Scientist: The target is ferredoxin:thioredoxin reductase, an iron-sulfur enzyme that passes electrons from ferredoxin to thioredoxin; the sequence here may be one domain of it: MNGIEEARRFVERVARRRGWAINPDERFVSFLVEGLARQRDRHGYYLCPCRESWEDREKDRDVVCPCVYAEADIAEYGQCFCGLFFSREAAREGREARSIPERRPPERCP
The binder is an 80-residue minibinder, and its starting sequence is: MLKELLEKLREKVKSSESADFRKMFEDFLDEALRRGLLSEEDARIYRFFFEQFENRVSSRKLSEEQLKEAFDAFLDFLSQ

Predicted starting complex, target first:
């Protein structure tokens, strides 16, 4: 099983465990899944493709997928920051991923 | 093709004294669409991730060099 297939299965497991929907836009999801696979190759963990790395797993831990901000973002906006996970309601309504504020504190960023 | 156009954008940013990232990025998208290197759907996806890049950096006090490095990393993400 290649790294992209592994990352896709990981994303599916996360969504199932958390009760989230995956963004119904397959092109969008494919782009993010490829990004996660690349991050796993580079760093050894599924670092958020939308964020910069400290090159240090401990310092990056808040943005290892699913990031610690995802639950609050999904509750408030219907989607996580990178647009990979939606609330089930947002997905049912056919919402598209949209730009949302960064919840990660500036001091946590590299 | 698309990777070549991305590399031209990367070089333009590096050579810029004061980069207007949004204008340079929108010019890149317009050219990629005009040449048929991106679909409208892919351009919409690229634009979303650019907006998230802007949101990531807008709350930080970054030097011009740090902004260019962050944009370079963003281009790496797009070119995967």
């Amino acid at each position: 099983m290649n790294g992209i297939e592994e990352a896709r299965r990981f994303v599916e497991r996360v969504a199932r465990r958390r009760g989230w929907a995956i963004n119904p836009d397959e092109r969008f999801v494919s782009f993010l899944v490829e990004g996660l696979a690349r991050q796993r190759d580079r760093h050894g963990y599924y670092l958020c493709p939308c964020r910069e790395s400290w090159e240090d797993r401990e310092k990056d831990r808040d943005v290892v997928c699913p990031c610690v901000y995802a639950e609050a973002d999904i509750a408030e906006y219907g989607q996580c920051f990178c647009g990979l996970f939606f609330s089930r309601e947002a997905a049912r309504e056919g919402r598209e991923a949209r730009s949302i504020p960064e919840r990660r504190p500036p001091e946590r960023c590299p | 093709m698309l990777k070549e156009l991305l590399e031209k954008l990367r070089e333009k940013v590096k050579s810029s004294e004061s980069a207007d990232f949004r204008k340079m990025f929108e010019d890149f998208l317009d050219e990629a669409l005009r040449r048929g290197l991106l679909s409208e759907e892919d351009a919409r996806i690229y634009r979303f991730f650019f907006e998230q890049f802007e949101n990531r950096v807008s709350s930080r006090k970054l030097s011009e060099e740090q902004l260019k490095e962050a944009f370079d990393a963003f281009l790496d993400f797009l070119s995967q």
Where does it sit on the target?

Colleague: Mostly along one face of its third helix, with help from the fourth helix and the C-terminal tail. The target offers a greasy helical patch, Phe28, Phe31 and Leu32, with charged Arg27, Glu34 and Arg38 nearby. Around that patch run loops containing Cys50 to Glu52, Phe81 to Gly83, Ala97 to Glu102, and Cys109 and Pro110. Binder Phe48 and Phe49 pack on the greasy patch, while binder Gln52, Asn55 and Arg56 hydrogen-bond to the loops. Each structure and each verdict on binding is computed from a model of the interface, not measured.

Scientist: Start with binder residue 44, on helix 3. Is it true that p.Arg44Lys would leave binding to the target unaffected?

Colleague: Yes, predicted binding is essentially unaffected, and the starting design remains the running best. Arg44 forms a salt bridge with target Asp25. Lys44 keeps the positive charge but holds no steady contact. That salt bridge probably contributes little here.

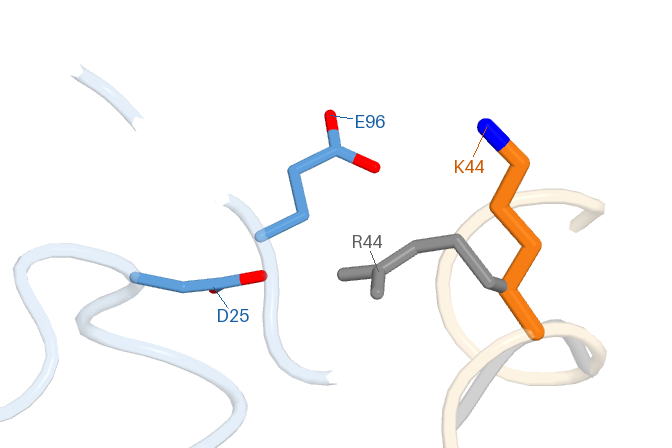
Close-up of p.Arg44Lys near target Asp25 and Glu96, with the old side chain gray, the new one orange and the target's residues blue. Throughout, dashed lines are the polar contacts of just the one model drawn; the text follows the consensus of the predictions, so the two can differ.

Scientist: Next, binder residue 55, further along helix 3 and facing the target's Ser99 loop. Predict the consequence of p.Asn55Arg for target engagement.

Colleague: Probably no change in predicted engagement, so the running best stands. Asn55 hydrogen-bonds to Ser99 and to the backbone of Ile100. Arg55 keeps the Ser99 bond, loses the backbone one, and packs on Phe81, Ile100 and Pro101. The longer side chain may be trading one kind of contact for another.

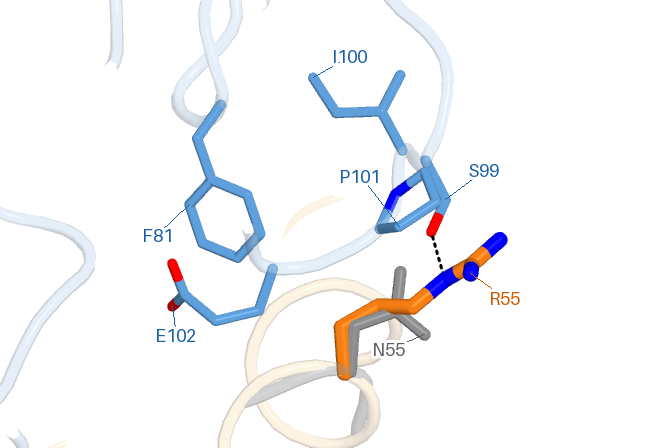
Close-up of p.Asn55Arg beside target Phe81, Ser99, Ile100, Pro101 and Glu102.

Scientist: One position along is binder Arg56, which bonds to target Glu52 and the backbone of Cys50. Does p.Arg56Gln strengthen the binding of the binder to the target?

Colleague: No, predicted binding stays about the same, and the running best is unchanged. Gln56 is neutral, so the salt bridge with Glu52 goes. It still hydrogen-bonds to the backbone of Cys50, and it packs on Arg51 and Phe81. The retained backbone bond may be part of why the lost charge pair costs so little.

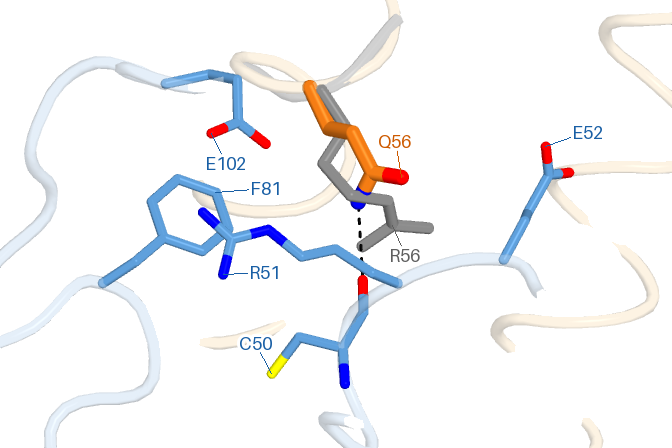
Close-up of p.Arg56Gln beside target Cys50, Arg51, Glu52, Phe81 and Glu102.

Scientist: Now three helix 3 substitutions in one variant. Is it true that p.Asp42Ser+p.Phe48Leu+p.Asn55His would leave binding to the target unaffected?

Colleague: No, predicted binding would drop, so the running best is kept. Ser42 cannot form Asp42's salt bridge with target Arg27. Leu48 still packs on Phe28, Ala97 and Arg98 but loses Cys82. His55 packs on Ser99, Ile100 and Pro101, without Asn55's hydrogen bonds. Binder Gln52 also swaps its bonds to Ser99 and Ile100 for one to the backbone of Cys82. The variant can't say which substitution does the harm.

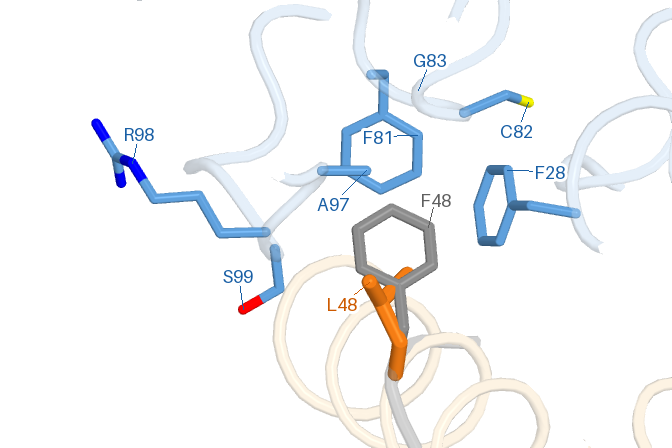
Close-up of p.Phe48Leu among target Phe28, Phe81, Cys82, Gly83, Ala97, Arg98 and Ser99.

Scientist: Another triple: binder residues 49 and 51 on helix 3, and residue 60 in the loop that follows. Predict the consequence of p.Phe49Ile+p.Glu51Asp+p.Arg60Tyr for target engagement.

Colleague: Probably much weaker predicted engagement; the running best holds. Phe49 packs on target Phe28, Phe31, Leu32 and Cys50, whereas Ile49 reaches only Phe31. Asp51 hydrogen-bonds to Ser99 through its own backbone, where Glu51 packed on that residue. Tyr60 packs on Pro106 and Cys109 but gives up Arg60's bond to the backbone of Pro110. The shrunken contact at 49 is a plausible contributor, though the three changes aren't separated.

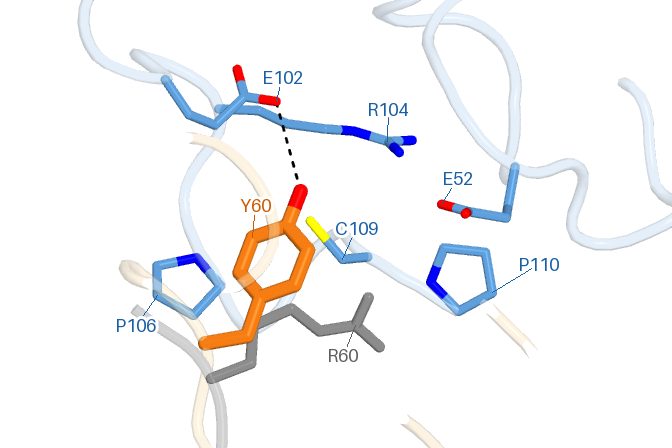
Close-up of p.Arg60Tyr near target Glu52, Glu102, Arg104, Pro106, Cys109 and Pro110.

Scientist: Then take position 49 by itself, with a flexible side chain. Does p.Phe49Met strengthen the binding of the binder to the target?

Colleague: No, predicted binding gets weaker, and Phe49 stays in the running best. Met49 packs on target Phe31 and Cys50 but loses Phe28 and Leu32. Nearby, binder Gln80 loses its bond to the backbone of Phe31, and Leu78 no longer packs on Phe31. A flexible chain probably covers this greasy patch less well than a flat ring.

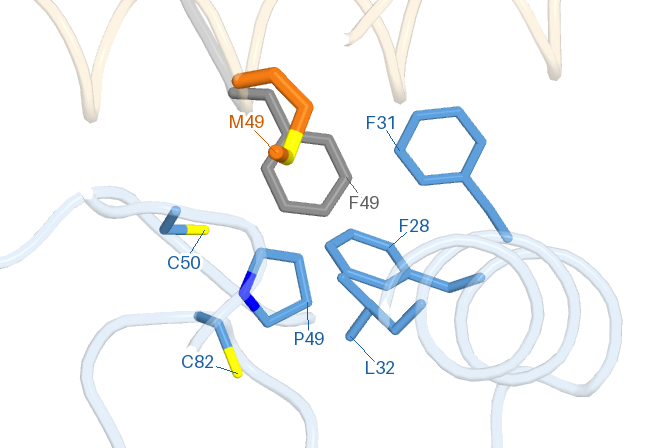
Close-up of p.Phe49Met over target Phe28, Phe31, Leu32, Pro49, Cys50 and Cys82.

Scientist: Back to a combination on helix 3. Is it true that p.Glu41Ser+p.Phe48Leu+p.Gln52Tyr would leave binding to the target unaffected?

Colleague: No, predicted binding would drop sharply, so the running best stays put. Glu41 sits near target Asp25, a like charge, and Ser41 removes that clash along with any steady contact. Leu48 again loses Cys82. Tyr52 packs on Cys50, Phe81, Cys82 and Ser99 and bonds to the backbones of Phe81 and Cys82, but Gln52's bonds to Ser99 and Ile100 are gone. Binder Arg56 also loses its salt bridge with Glu52. The blame can't be divided among the three.

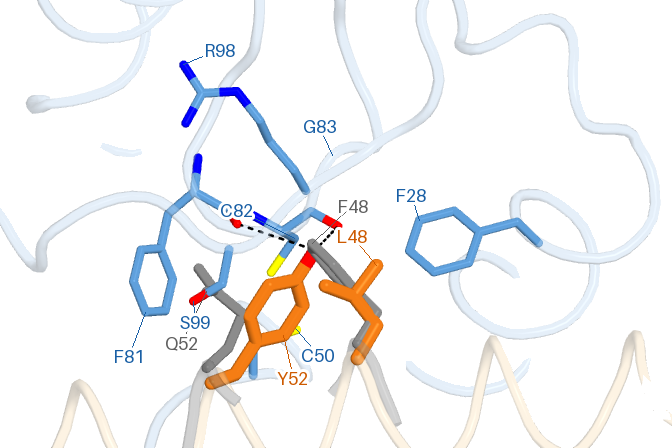
Close-up of p.Phe48Leu and p.Gln52Tyr near target Phe28, Cys50, Phe81, Cys82, Gly83, Arg98 and Ser99.

Scientist: Position 48 alone, then, with a negative charge near target Arg98. Predict the consequence of p.Phe48Glu for target engagement.

Colleague: Probably weaker predicted engagement, and the running best keeps Phe48. Phe48 packs on target Phe28, Cys82, Ala97 and Arg98; Glu48 touches only Phe28, and no salt bridge with Arg98 appears. A charged side chain is likely a poor replacement for a greasy ring at this spot.

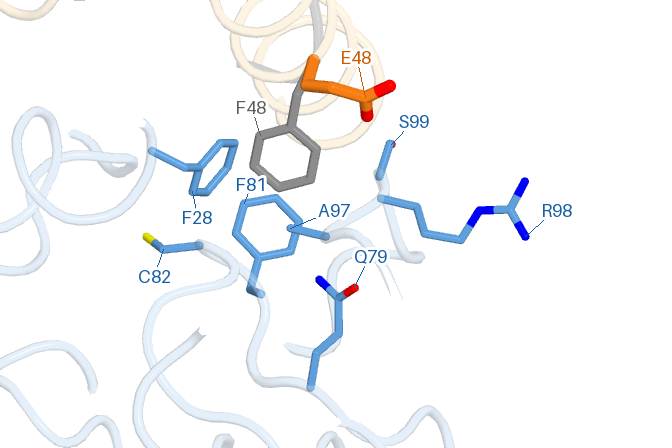
Close-up of p.Phe48Glu among target Phe28, Gln79, Phe81, Cys82, Ala97, Arg98 and Ser99.

Scientist: Binder Glu51, also on helix 3, packs on target Ser99. Does p.Glu51Ala strengthen the binding of the binder to the target?

Colleague: No, predicted binding stays about the same, so the running best is unaltered. Ala51 is short and makes only slight contact with Ser99. Glu51's packing there seems dispensable.

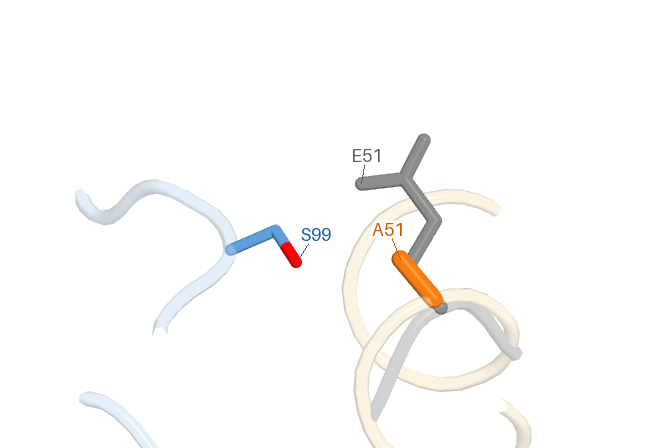
Close-up of p.Glu51Ala beside target Ser99.

Scientist: The next variant spans two helices, with residues 41 and 55 on helix 3 and residue 76 on helix 4. Is it true that p.Glu41Ala+p.Asn55Asp+p.Asp76Leu would leave binding to the target unaffected?

Colleague: No, predicted binding would drop by a large margin, and the running best remains. Ala41 just grazes target Arg27. Asp55 loses both of Asn55's hydrogen bonds, to Ser99 and to the backbone of Ile100. Leu76 gives up a marginal contact with Arg38. Binder Gln52 loses its own bond to Ile100, and Arg56 stops packing on Cys50 and Arg51. The lost grip on the Ser99 loop may matter, but no single substitution is isolated.

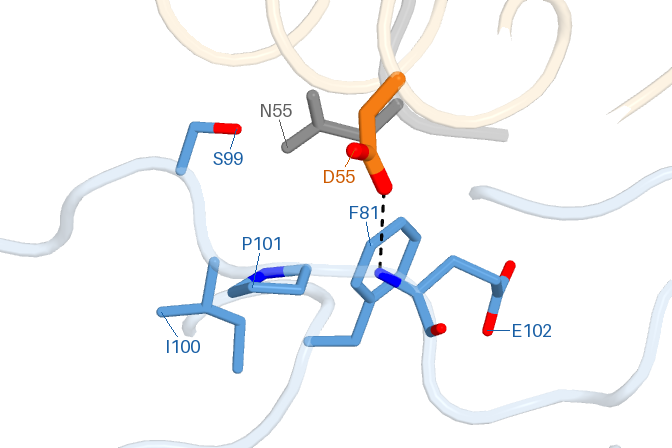
Close-up of p.Asn55Asp near target Phe81, Ser99, Ile100, Pro101 and Glu102.

Scientist: Return to binder position 49, this time with a polar ring. Predict the consequence of p.Phe49His for target engagement.

Colleague: Probably stronger predicted engagement, so this variant becomes the running best. His49 packs on target Phe31 and Leu32 and lets go of Phe28 and Cys50. Meanwhile binder Ile45 begins packing on Phe31, and Gln80 on Arg38. His49 itself makes fewer contacts than Phe49, so the contacts don't fully explain the gain. One inference is that a ring still suits Phe31 here, and a more polar one suits the mixed surroundings.

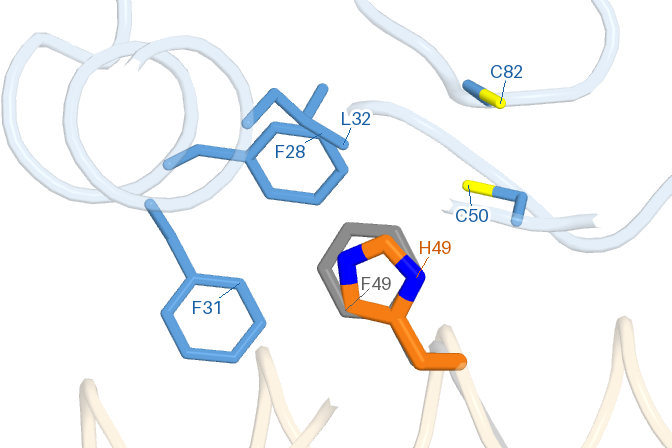
Close-up of p.Phe49His over target Phe28, Phe31, Leu32, Cys50 and Cys82.

Scientist: With His49 in place, go back to its neighbour, Phe48. Does p.Phe48Met strengthen the binding of the binder to the target?

Colleague: No, predicted binding gets much weaker, and the running best keeps Phe48 beside His49. Met48 packs on target Phe28 and Arg98 but loses Cys82 and Ala97. His49 picks up Phe28, yet binder Gln52 loses its bond to the backbone of Ile100. Met is greasy too, so the missing feature is probably the broad aromatic ring.

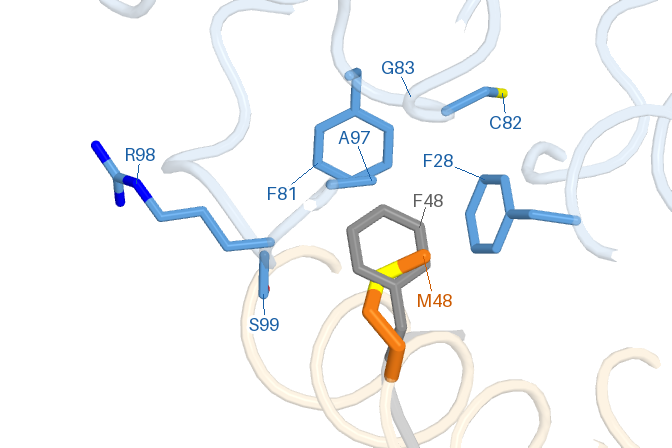
Close-up of p.Phe48Met among target Phe28, Phe81, Cys82, Gly83, Ala97, Arg98 and Ser99.

Scientist: Position 56 can be retested against the His49 background. Is it true that p.Arg56Gln would leave binding to the target unaffected?

Colleague: Yes, predicted binding is essentially unaffected, and the running best keeps Arg56. Gln56 again loses the salt bridge with target Glu52 while holding its bond to the backbone of Cys50 and its packing on Arg51 and Phe81. As before, that bond may soften the loss.

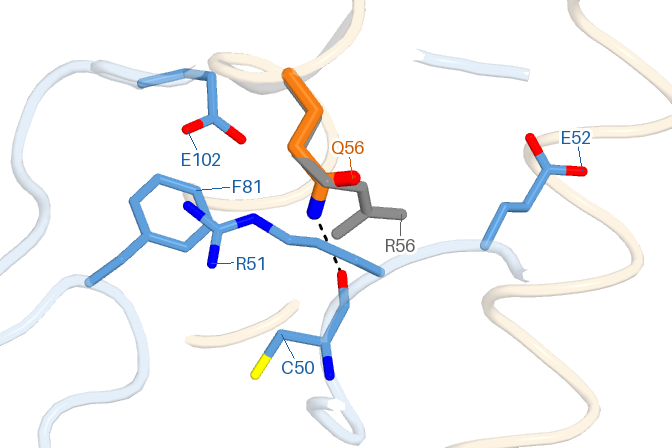
Close-up of p.Arg56Gln on the His49 background, beside target Cys50, Arg51, Glu52, Phe81 and Glu102.

Scientist: Binder Ser58, near the end of helix 3, has no steady contact with the target. Predict the consequence of p.Ser58Glu for target engagement.

Colleague: Probably no change in predicted engagement; the running best stands. Glu58 makes no steady contact either. Binder Arg60 gains a salt bridge with target Glu52, but that brings no clear benefit. Position 58 is probably too far from the target to matter much.

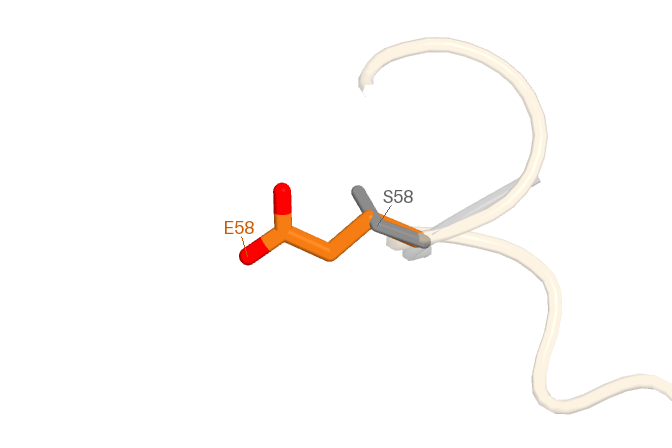
Close-up of p.Ser58Glu, with no target residue close enough to be drawn.

Scientist: On helix 4, binder Ala70 lies near target Glu52. Does p.Ala70Leu strengthen the binding of the binder to the target?

Colleague: No, predicted binding stays about the same, so Ala70 remains in the running best. Leu70 does pack on Glu52, where Ala70 hardly reached it. A greasy side chain against a charged one is probably a weak partnership.

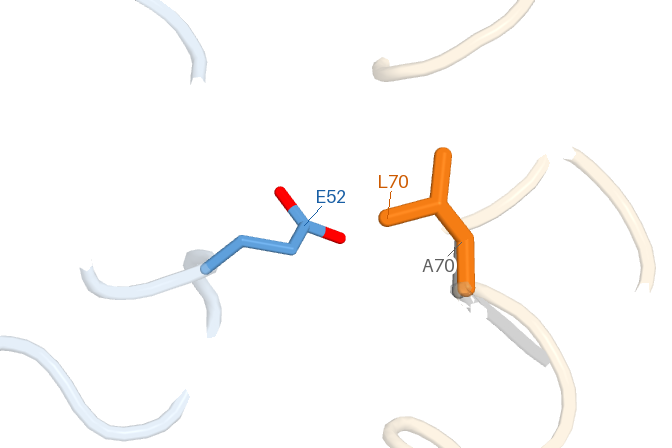
Close-up of p.Ala70Leu beside target Glu52.

Scientist: Now a positive charge at 70, combined with two changes on helix 3. Is it true that p.Arg56Gln+p.Val57Ile+p.Ala70Lys would leave binding to the target unaffected?

Colleague: No, predicted binding would rise, and this triple becomes the running best. Lys70 packs on target Glu52, forms a salt bridge with it, and hydrogen-bonds to the backbone of Pro110. Gln56 keeps its bond to the backbone of Cys50 and packs on Phe81 and Glu102. Ile57, like Val57, has no steady contact. Binder Arg60 adds a bond to the backbone of Cys109 but stops packing on Pro106. Lys70 may now supply the charge pairing that Arg56 gave up, but Lys70 isn't tested alone, so the credit stays shared.

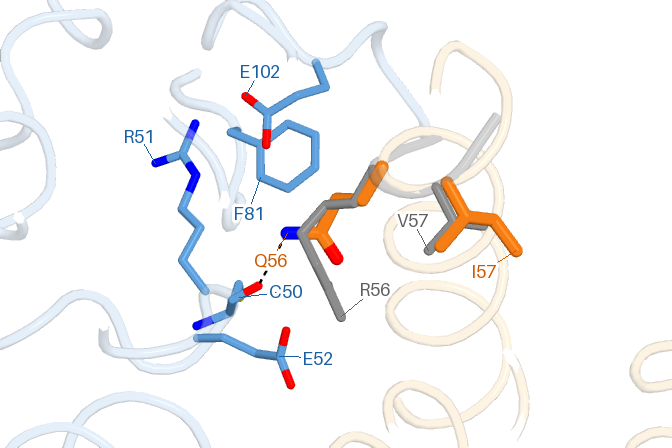
Close-up of p.Arg56Gln and p.Val57Ile near target Cys50, Arg51, Glu52, Phe81 and Glu102.

Scientist: Next, binder Asp42 on helix 3, which pairs with target Arg27. Predict the consequence of p.Asp42Met for target engagement.

Colleague: Probably no change in predicted engagement, so the running best keeps Asp42. Met42 loses the salt bridge but still packs on Arg27 and adds Phe31. Greasy packing probably makes up for the lost charge pair.

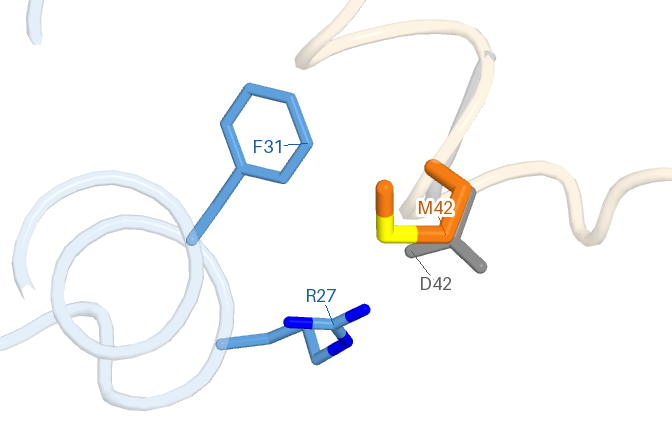
Close-up of p.Asp42Met beside target Arg27 and Phe31.

Scientist: So which design finishes as the overall best?

Colleague: The one carrying p.Phe49His+p.Arg56Gln+p.Val57Ile+p.Ala70Lys. It is predicted to bind far better than the starting design, though whether it really binds is unknown. Its sequence is: MLKELLEKLREKVKSSESADFRKMFEDFLDEALRRGLLSEEDARIYRFHFEQFENQISSRKLSEEQLKEKFDAFLDFLSQ

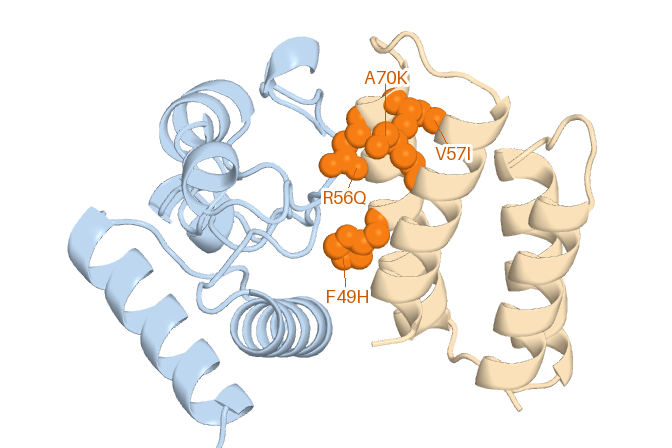
The whole final complex, with the target in pale blue, the binder in pale orange, and the side chains that differ from the start as orange spheres.

Scientist: What does this target want from a binder?

Colleague: The predictions favor a large aromatic side chain at binder position 48, set against target Phe28, Cys82, Ala97 and Arg98. Glu and Met are each predicted to do worse there alone, and Leu appears only in combinations that lose. At position 49, facing Phe31 and Leu32, they favor a ring, with His ahead of Phe. Met is predicted to be worse alone, and Ile sits in a losing combination.

Around the loops, they favor side chains that can hydrogen-bond. Gln52 and Asn55 hold Ser99 and the backbones of Phe81 and Ile100. Arg55 is tolerated, but His55, Asp55 and Tyr52 occur only in losing combinations, so their own effects are uncertain. At 56, Gln is predicted to do as well as Arg, and both reach the backbone of Cys50. At 70, Lys looks promising opposite Glu52, while Leu adds nothing clear; the Lys result comes bundled with two other changes.

Several contacts look replaceable in the predictions: the salt bridges from Arg44 to Asp25 and from Asp42 to Arg27, and Glu51's packing on Ser99. The main things to avoid, as the predictions have it, are trading the ring at 48 for a charge or a flexible chain, putting Met at 49, and assuming that every added contact raises predicted binding.